# Fitting a minibinder to an HPt domain

The target is an HPt domain-containing protein from *Polynucleobacter cosmopolitanus*.

Target sequence: MQTKKLNLSATKNDDGLWDDDRVMSCCLLISKSSYQKIVVDFFEKNHRVDFLITALEDEKSSAILQECHALKGATSMIGLIGFNVLIESIEQSVNRNDFLNKKEMIENLKNILNRSKARFYKDNQSKE

The site lies on the target's helices. M24, C26, L28, L29, I30 and M77 offer nonpolar surface, while D21, R22 and R48 supply charges.

The starting binder has 64 residues and three helices: QRYRRYEELFQRFFELLAERVSRARKNGTLTAEKLRRYREFFARIAAAESEEEYERAFRLLEQL

Co-folded model of the target and the binder:
């Protein structure tokens, strides 16, 4: 067992999906396995994104903003930065009462979630 | 279960801890002992059941 110098190189070309520094800090703070469980629970047991999509379809501004606020907290904590940026963009459109692109918002939301999930599971394939 | 009575306070505290870990790591001051102490602070907020316990944890963290 060598020195514990962590020899991690941050990836700079991951499309802005994950904040690698926050991910590493979380893993150091609460262990990799605990962090992974939190992220898996977010992707597999989270109903809040579904609630957001329904609220967007119904153009219910108050519900949309409530779900965005909750999602920003959770995603900021785990370093899901690409998703968080999209949530902020949705909040801005809703605050302008602009639903013209709601179908695009929903599609982008599903797309970035799927891409973030795929990257996460690819990076963490050995432990299940 | 995963229920958090004070979800927003927990998230804020957790982010502050993560920032402290990041800063110490980048400064080269993150030792195994310091990391153990940060994990102990995490355990404290994970067990907290009142706003006062969270507030005390915030004050103690500020001294680190």
């Amino acid at each position: 067992m060598q020195t514990k110098k962590l020899n991690l190189s941050a990836t700079k070309n991951d499309d802005g999906l994950w904040d690698d520094d926050r991910v590493m800090s979380c893993c150091l703070l609460i262990s990799k396995s605990s962090y992974q469980k939190i992220v898996v629970d977010f992707f597999e047991k989270n109903h809040r994104v579904d609630f957001l999509i329904t609220a967007l379809e119904d153009e219910k501004s108050s519900a949309i903003l409530q779900e965005c606020h909750a999602l920003k907290g959770a995603t900021s904590m785990i370093g899901l930065i690409g998703f968080n940026v999209l949530i902020e963009s949705i909040e801005q459109s809703v605050n302008r009462n602009d639903f013209l692109n709601k179908k695009e918002m929903i599609e982008n939301l599903k797309n970035i979630l799927n891409r973030s999930k795929a990257r996460f599971y690819k990076d963490n394939q050995s432990k299940e | 279960q995963r229920y958090r009575r004070y979800e927003e306070l927990f998230q804020r505290f957790f982010e502050l801890l993560a920032e402290r870990v990041s800063r110490a790591r980048k400064n080269g001051t993150l030792t195994a002992e310091k990391l153990r102490r940060y994990r102990e602070f995490f355990a404290r907020i994970a067990a907290a059941e009142s706003e006062e316990e969270y507030e005390r944890a915030f004050r103690l963290l500020e001294q680190l």

Each variant makes its swaps in the running best and is compared with it. All structures and binding effects here are computed, and would need experiments to confirm them.

## Variant 1

Q: What consequence does E19D+Y38F+L61A have for binding?

A: Predicted binding becomes weaker. Shortening binder E19 removes a faint contact with target R22, F38 brushes target L29 as the tyrosine did, and position 61 stays off the interface. These small changes explain little, though losing the leucine may loosen the binder's own fold.

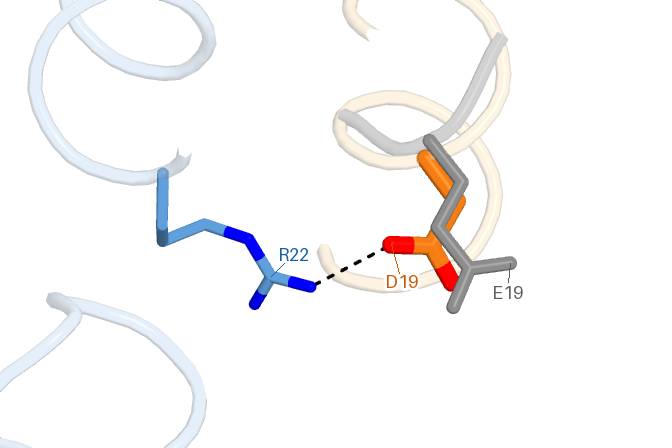
E19D beside target R22, with the old side chain gray, the new one orange and the target blue. Each close-up shows one of several predicted models, with close polar atoms joined by dashes; some don't hold up in repeat predictions, and the text doesn't count them.

## Variant 2

Q: How does E15G+V21I alter the interaction with the target?

A: The modelled interaction is enhanced, making this the running best. Isoleucine keeps valine's contacts with target S25 and L28 and also reaches L29, while binder R25 now meets target L28. Glycine gives up a hydrogen bond to target S76. Fuller nonpolar contact may outweigh that loss, but neither swap is tested alone.

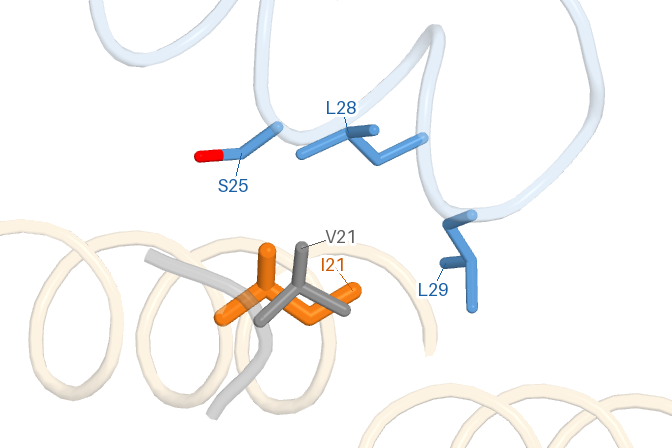
V21I with target S25, L28 and L29.

## Variant 3

Q: What is the verdict on I21K+L35Y+F42L?

A: Highly detrimental in the prediction, which finds no reliable binding position. In the running best, these binder residues together cover target L28, L29 and I30. Lysine would bring a charge to that greasy patch while the other swaps reshape the fit, so any of them could contribute.

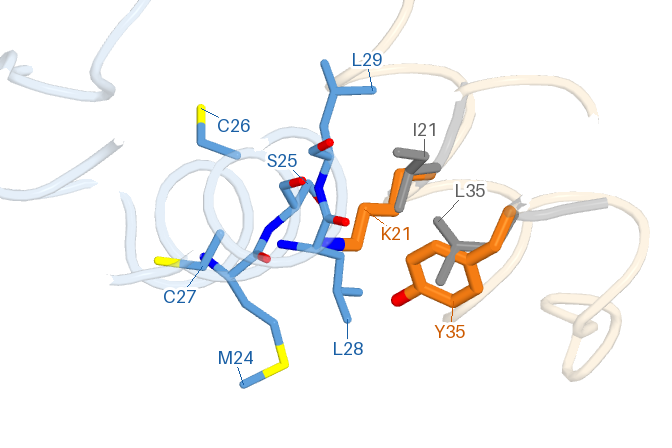
I21K+L35Y laid onto the earlier design's pose, with target M24 through L29.

## Variant 4

Q: Is I21Q+L30I+Y38W good or bad for binding?

A: Very bad for predicted binding, and the binder's placement becomes uncertain. Binder L30 and Y38 only graze the target beforehand, whereas I21 nestles against target S25, L28 and L29. Polar glutamine plausibly suits those leucines poorly, although the other swaps may share the blame.

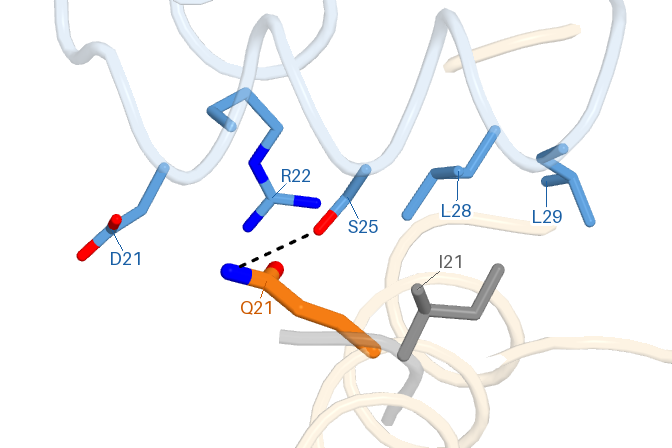
I21Q with target D21, R22, S25, L28 and L29.

## Variant 5

Q: Imagine the running best with only E8R+K26R+R39E changed. How would its affinity compare?

A: Expected affinity is far lower, with no dependable model of the complex. Before the swaps, binder E8 skims target H69, K26 forms a salt bridge with target D21, and R39 hydrogen-bonds to the backbone of target L28. Glutamate cannot donate that bond as arginine does, which is one possible cause.

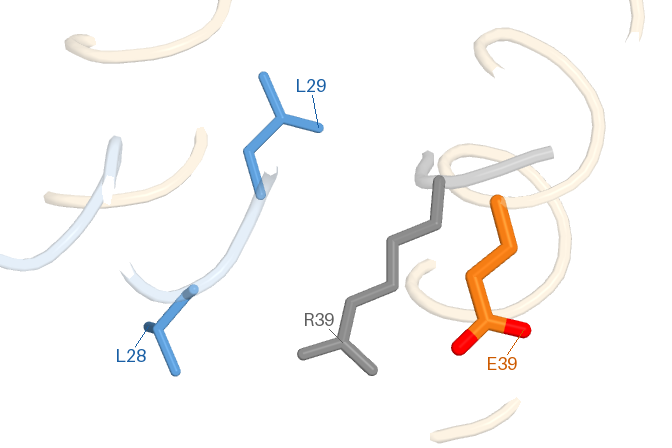
R39E laid onto the earlier design's pose, beside target L28 and L29.

## Variant 6

Q: What happens to binding when the binder carries I21V+L35E+F42L?

A: Binding is predicted to deteriorate sharply, and no clear arrangement emerges. The starting design accommodates V21, so suspicion falls on helix 2. There L35E would put a charge against target L28, and F42L removes an aromatic ring from beside target L29 and I30.

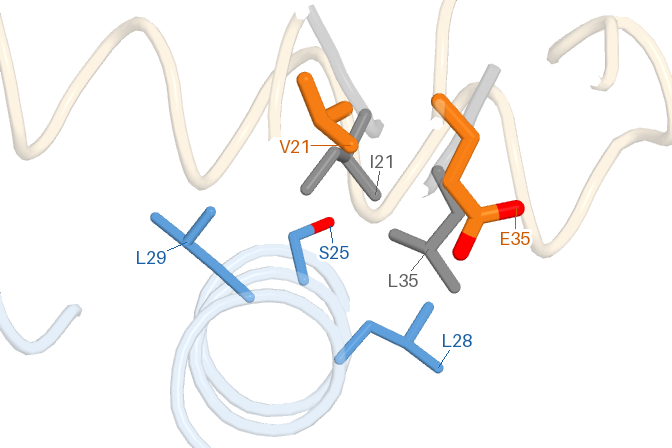
I21V+L35E laid onto the earlier design's pose, with target S25, L28 and L29.

## Variant 7

Q: What does Q1S+R4E+F42Y do to binding?

A: Computed binding becomes stronger, and all three swaps are carried forward. Binder R4 sits near the like charge of target R48, whereas E4 forms a salt bridge with it. Y42 preserves the ring's contacts with target L29 and I30, and position 1 stays clear. Turning repulsion into attraction is the likeliest explanation, though it is not isolated.

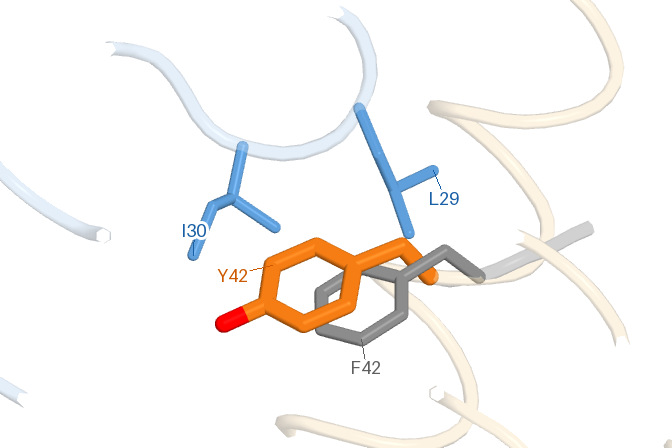
F42Y beside target L29 and I30.

## Variant 8

Q: How does the interaction respond to E19D+R37Q+A46E?

A: The predicted interaction is essentially unaltered, so the running best stays. Binder D19 turns a glancing contact with target R22 into a salt bridge, while positions 37 and 46 remain off the interface. An exposed ion pair may gain little because water already stabilizes both charges.

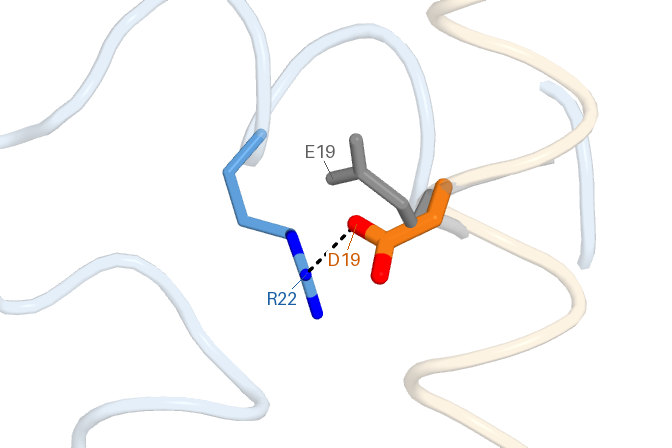
E19D next to target R22.

## Variant 9

Q: What is the verdict on K34R+R37Q+Y54F?

A: Beneficial, by prediction, and this becomes the running best. None of these positions in binder helices 2 and 3 holds a lasting contact with the target, before or after, so the contacts do not explain the gain. An effect on the binder's own structure is possible.

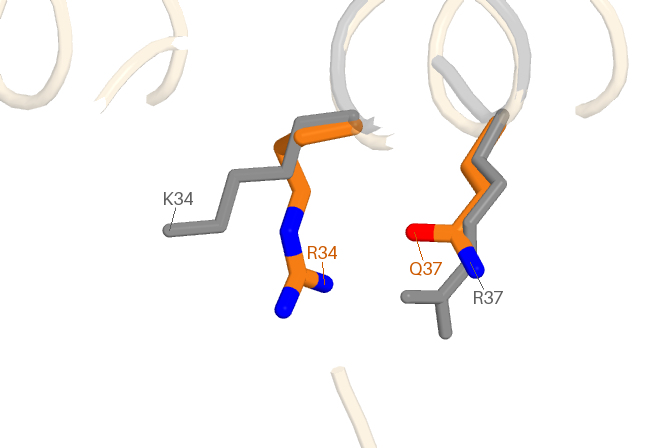
K34R+R37Q, with no target residue near enough to draw.

## Variant 10

Q: Is L60I+L61A+L64I good or bad for binding?

A: Bad for modelled binding. These residues at the binder's C-terminal end do not engage the target in either design, so the interface offers no explanation. Alanine removes bulk and isoleucine favors helices less than leucine does, which might unsettle helix 3.

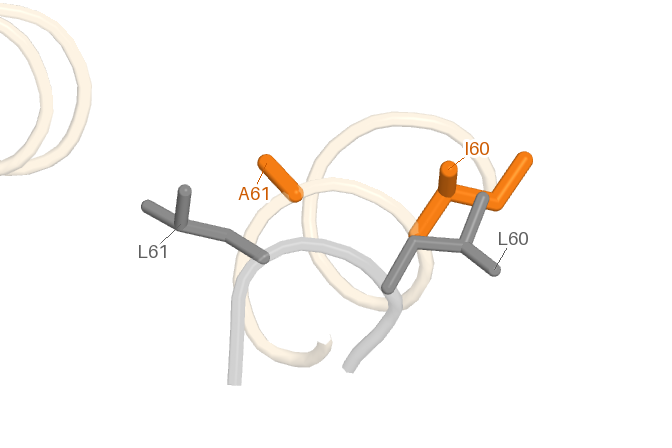
L60I+L61A, with no target residue close enough to show.

## Variant 11

Q: Suppose a binder differs from the running best only by R12K+E19D+A43L. How would its affinity compare?

A: Predicted affinity is roughly unchanged, and the swaps are not kept. Binder positions 12 and 43 have no steady partner on the target. D19 again forms a salt bridge with target R22, and as in variant 8, the added contact comes with no net benefit.

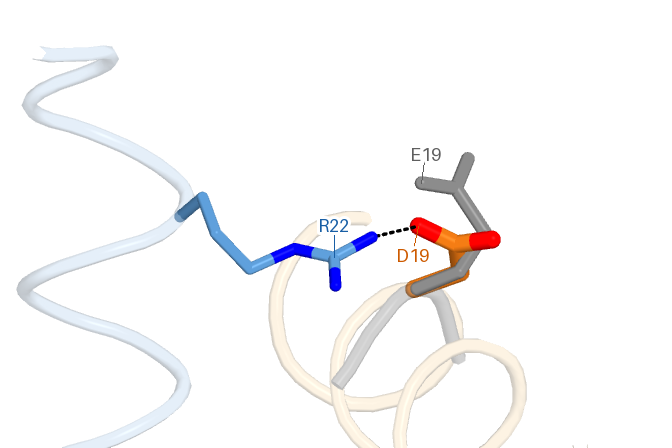
E19D and target R22.

## Variant 12

Q: What happens to binding with E4H+Q11S+G15P?

A: Computed binding deteriorates greatly. Binder H4 loses the salt bridge to target R48, and the shorter S11 no longer reaches target G73 and M77. P15 does meet target M77, but proline lacks the backbone hydrogen that a helix relies on and may distort helix 1.

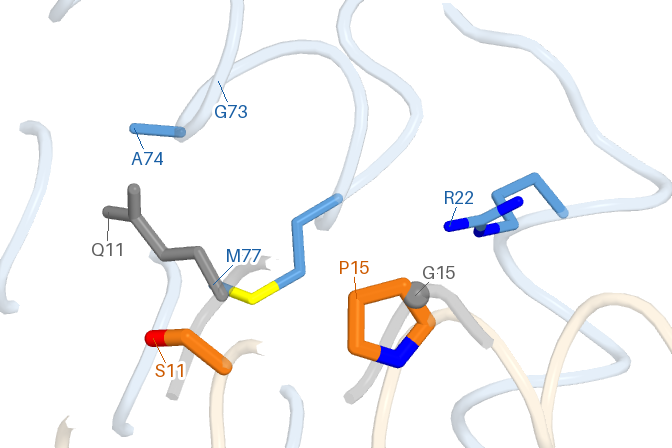
Q11S+G15P with target R22, G73, A74 and M77.

## Variant 13

Q: What consequence does F10V+E19F+K26E have for binding?

A: Predicted binding becomes much weaker. Binder V10 loses phenylalanine's contact with target M77, E26 forfeits the salt bridge to target D21 and may repel it, and F19 merely grazes target R22. Binder E4 and Q11 also lose their partners, suggesting that helix 1 shifts. New hydrogen bonds from binder S22 and R25 do not appear to compensate.

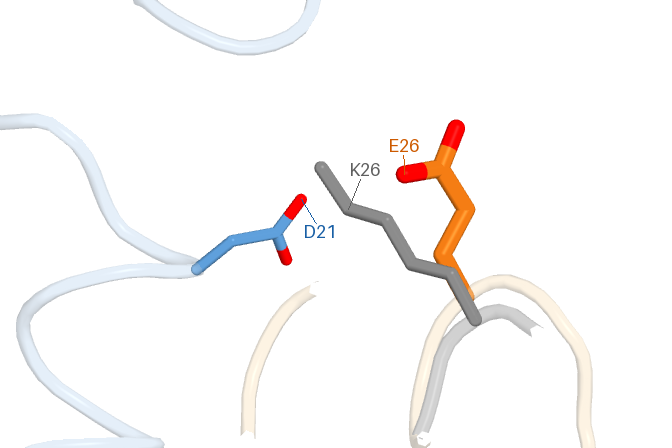
K26E beside target D21.

## Variant 14

Q: How does A18N+S22A+L35R alter the interaction?

A: The modelled interaction is severely diminished, leaving no trustworthy pose to inspect. The earlier contacts suggest reasons: asparagine may crowd the spot where binder A18 meets target R22, A22 lacks the hydroxyl for bonding to target D21, and R35 would bring a charge to target L28.

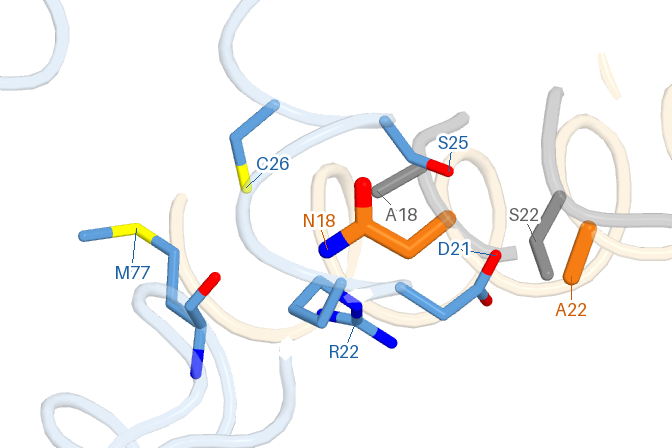
A18N+S22A laid onto the earlier design's pose, with target D21, R22, S25, C26 and M77.

## Variant 15

Q: What is the verdict on Q11L+Y42V?

A: Strongly detrimental to predicted binding. Binder L11 keeps target M77 but loses G73, and the smaller V42 keeps target L29 but loses I30. Contacts from binder E4, F10 and I21 to target R48, M77 and L28, respectively, also disappear. Being nonpolar seems insufficient without the shape to match.

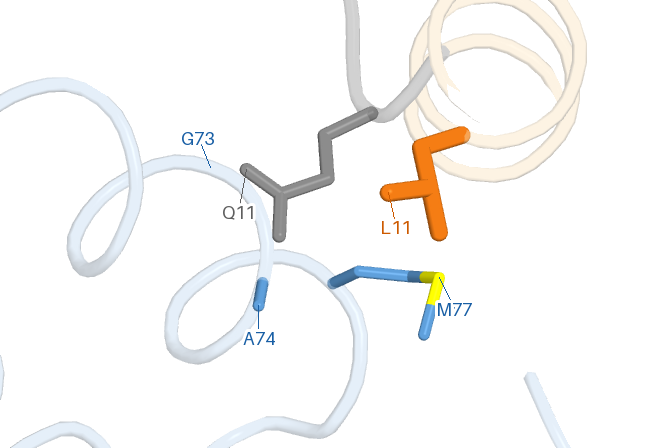
Q11L with target G73, A74 and M77.

## Variant 16

Q: Is S22Y+R25L+Y38W good or bad for binding?

A: Very bad, as computed. Binder R25 pairs with target D21, hydrogen-bonds to target S25 and lies along M24 and L28; leucine only skims target L6 and M24. Binder Y22 rests against target D21 without serine's hydrogen bond to it, and W38 stays peripheral. Despite new links to target R22 and S25, binder E4, F10 and Q11 lose contacts, suggesting wider disruption.

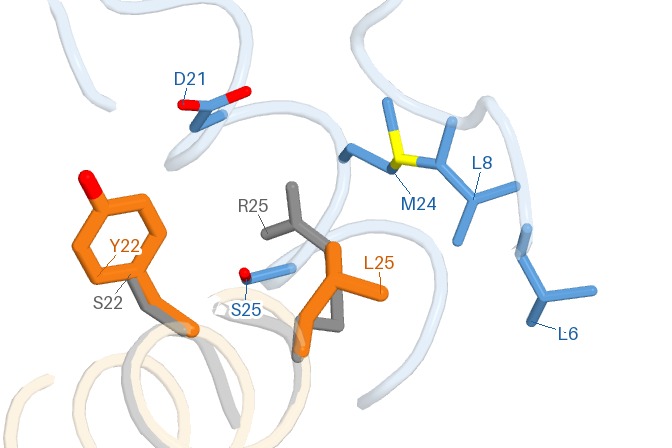
S22Y+R25L, with the old binder laid onto the new pose, near target L6, L8, D21, M24 and S25.

## Variant 17

Q: Picture the running best with only F14V+I21V+E49R changed. How would its affinity compare?

A: Expected affinity is lower. Binder F14 spans target C26, L29, I30 and M77, but valine reaches only M77. Binder V21 retains isoleucine's partners, R49 stays off the interface, and Q11 gains target A74. The missing ring is therefore the most plausible cause.

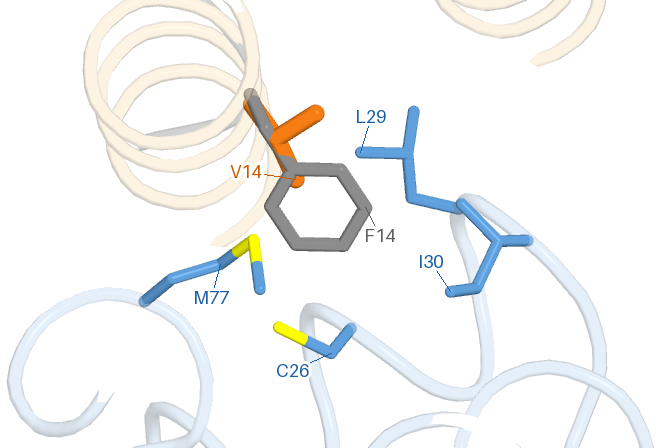
F14V with target C26, L29, I30 and M77.

## Variant 18

Q: What happens to binding when the binder carries F14V+S22G+R39Q?

A: Predicted binding falls steeply, and the binder cannot be placed reliably. Besides the loss of the ring at 14, glycine removes the hydroxyl facing target D21, and glutamine may not match arginine's reach to target L28 and L29. These losses may add up.

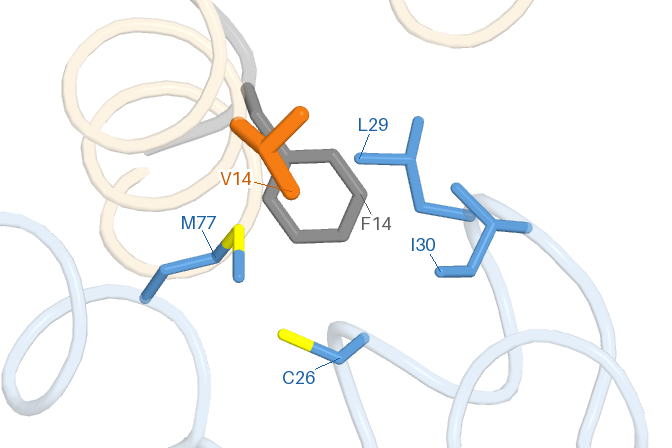
F14V amid target C26, L29, I30 and M77.

## What this target wants from a binder

The overall best is variant 9, which carries Q1S+R4E+E15G+V21I+K34R+R37Q+F42Y+Y54F. It is predicted to bind far better than the starting design, with a confidently modelled interface.

Final sequence: SRYERYEELFQRFFGLLAERISRARKNGTLTAERLRQYREFYARIAAAESEEEFERAFRLLEQL

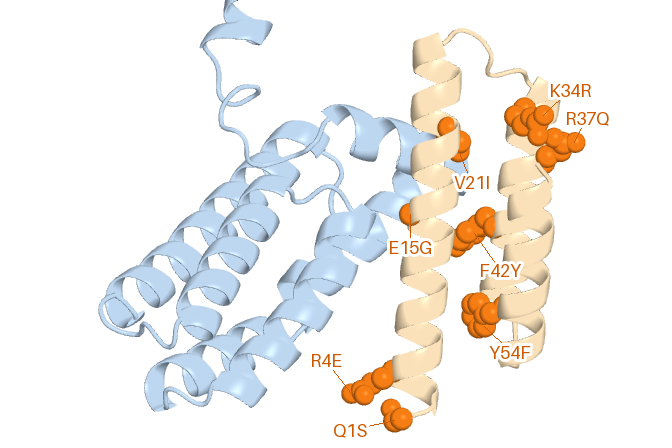
The final complex, with the target pale blue, the binder pale orange and side chains that differ from the start as orange spheres.

The predictions favor nonpolar cover for target L28, L29 and I30, supplied by binder L17, I21 and L35 and aromatic rings at 14 and 42. Binder F10, Q11 and F14 meet target M77, and the small A18 fits against target R22.

Around that center, they favor matched polar groups: an acid at binder position 4 for target R48, binder S22, R25 and K26 for target D21, and binder R39 for the backbone of target L28. An extra salt bridge from position 19 shows no clear benefit.

They disfavor variants with polar or charged side chains at binder positions 21 or 35, smaller ones at 10, 14, 42 or 61, leucine at 25, an acid at 26 or 39, or proline at 15. Because every swap is tested alongside others, each of these preferences remains an inference.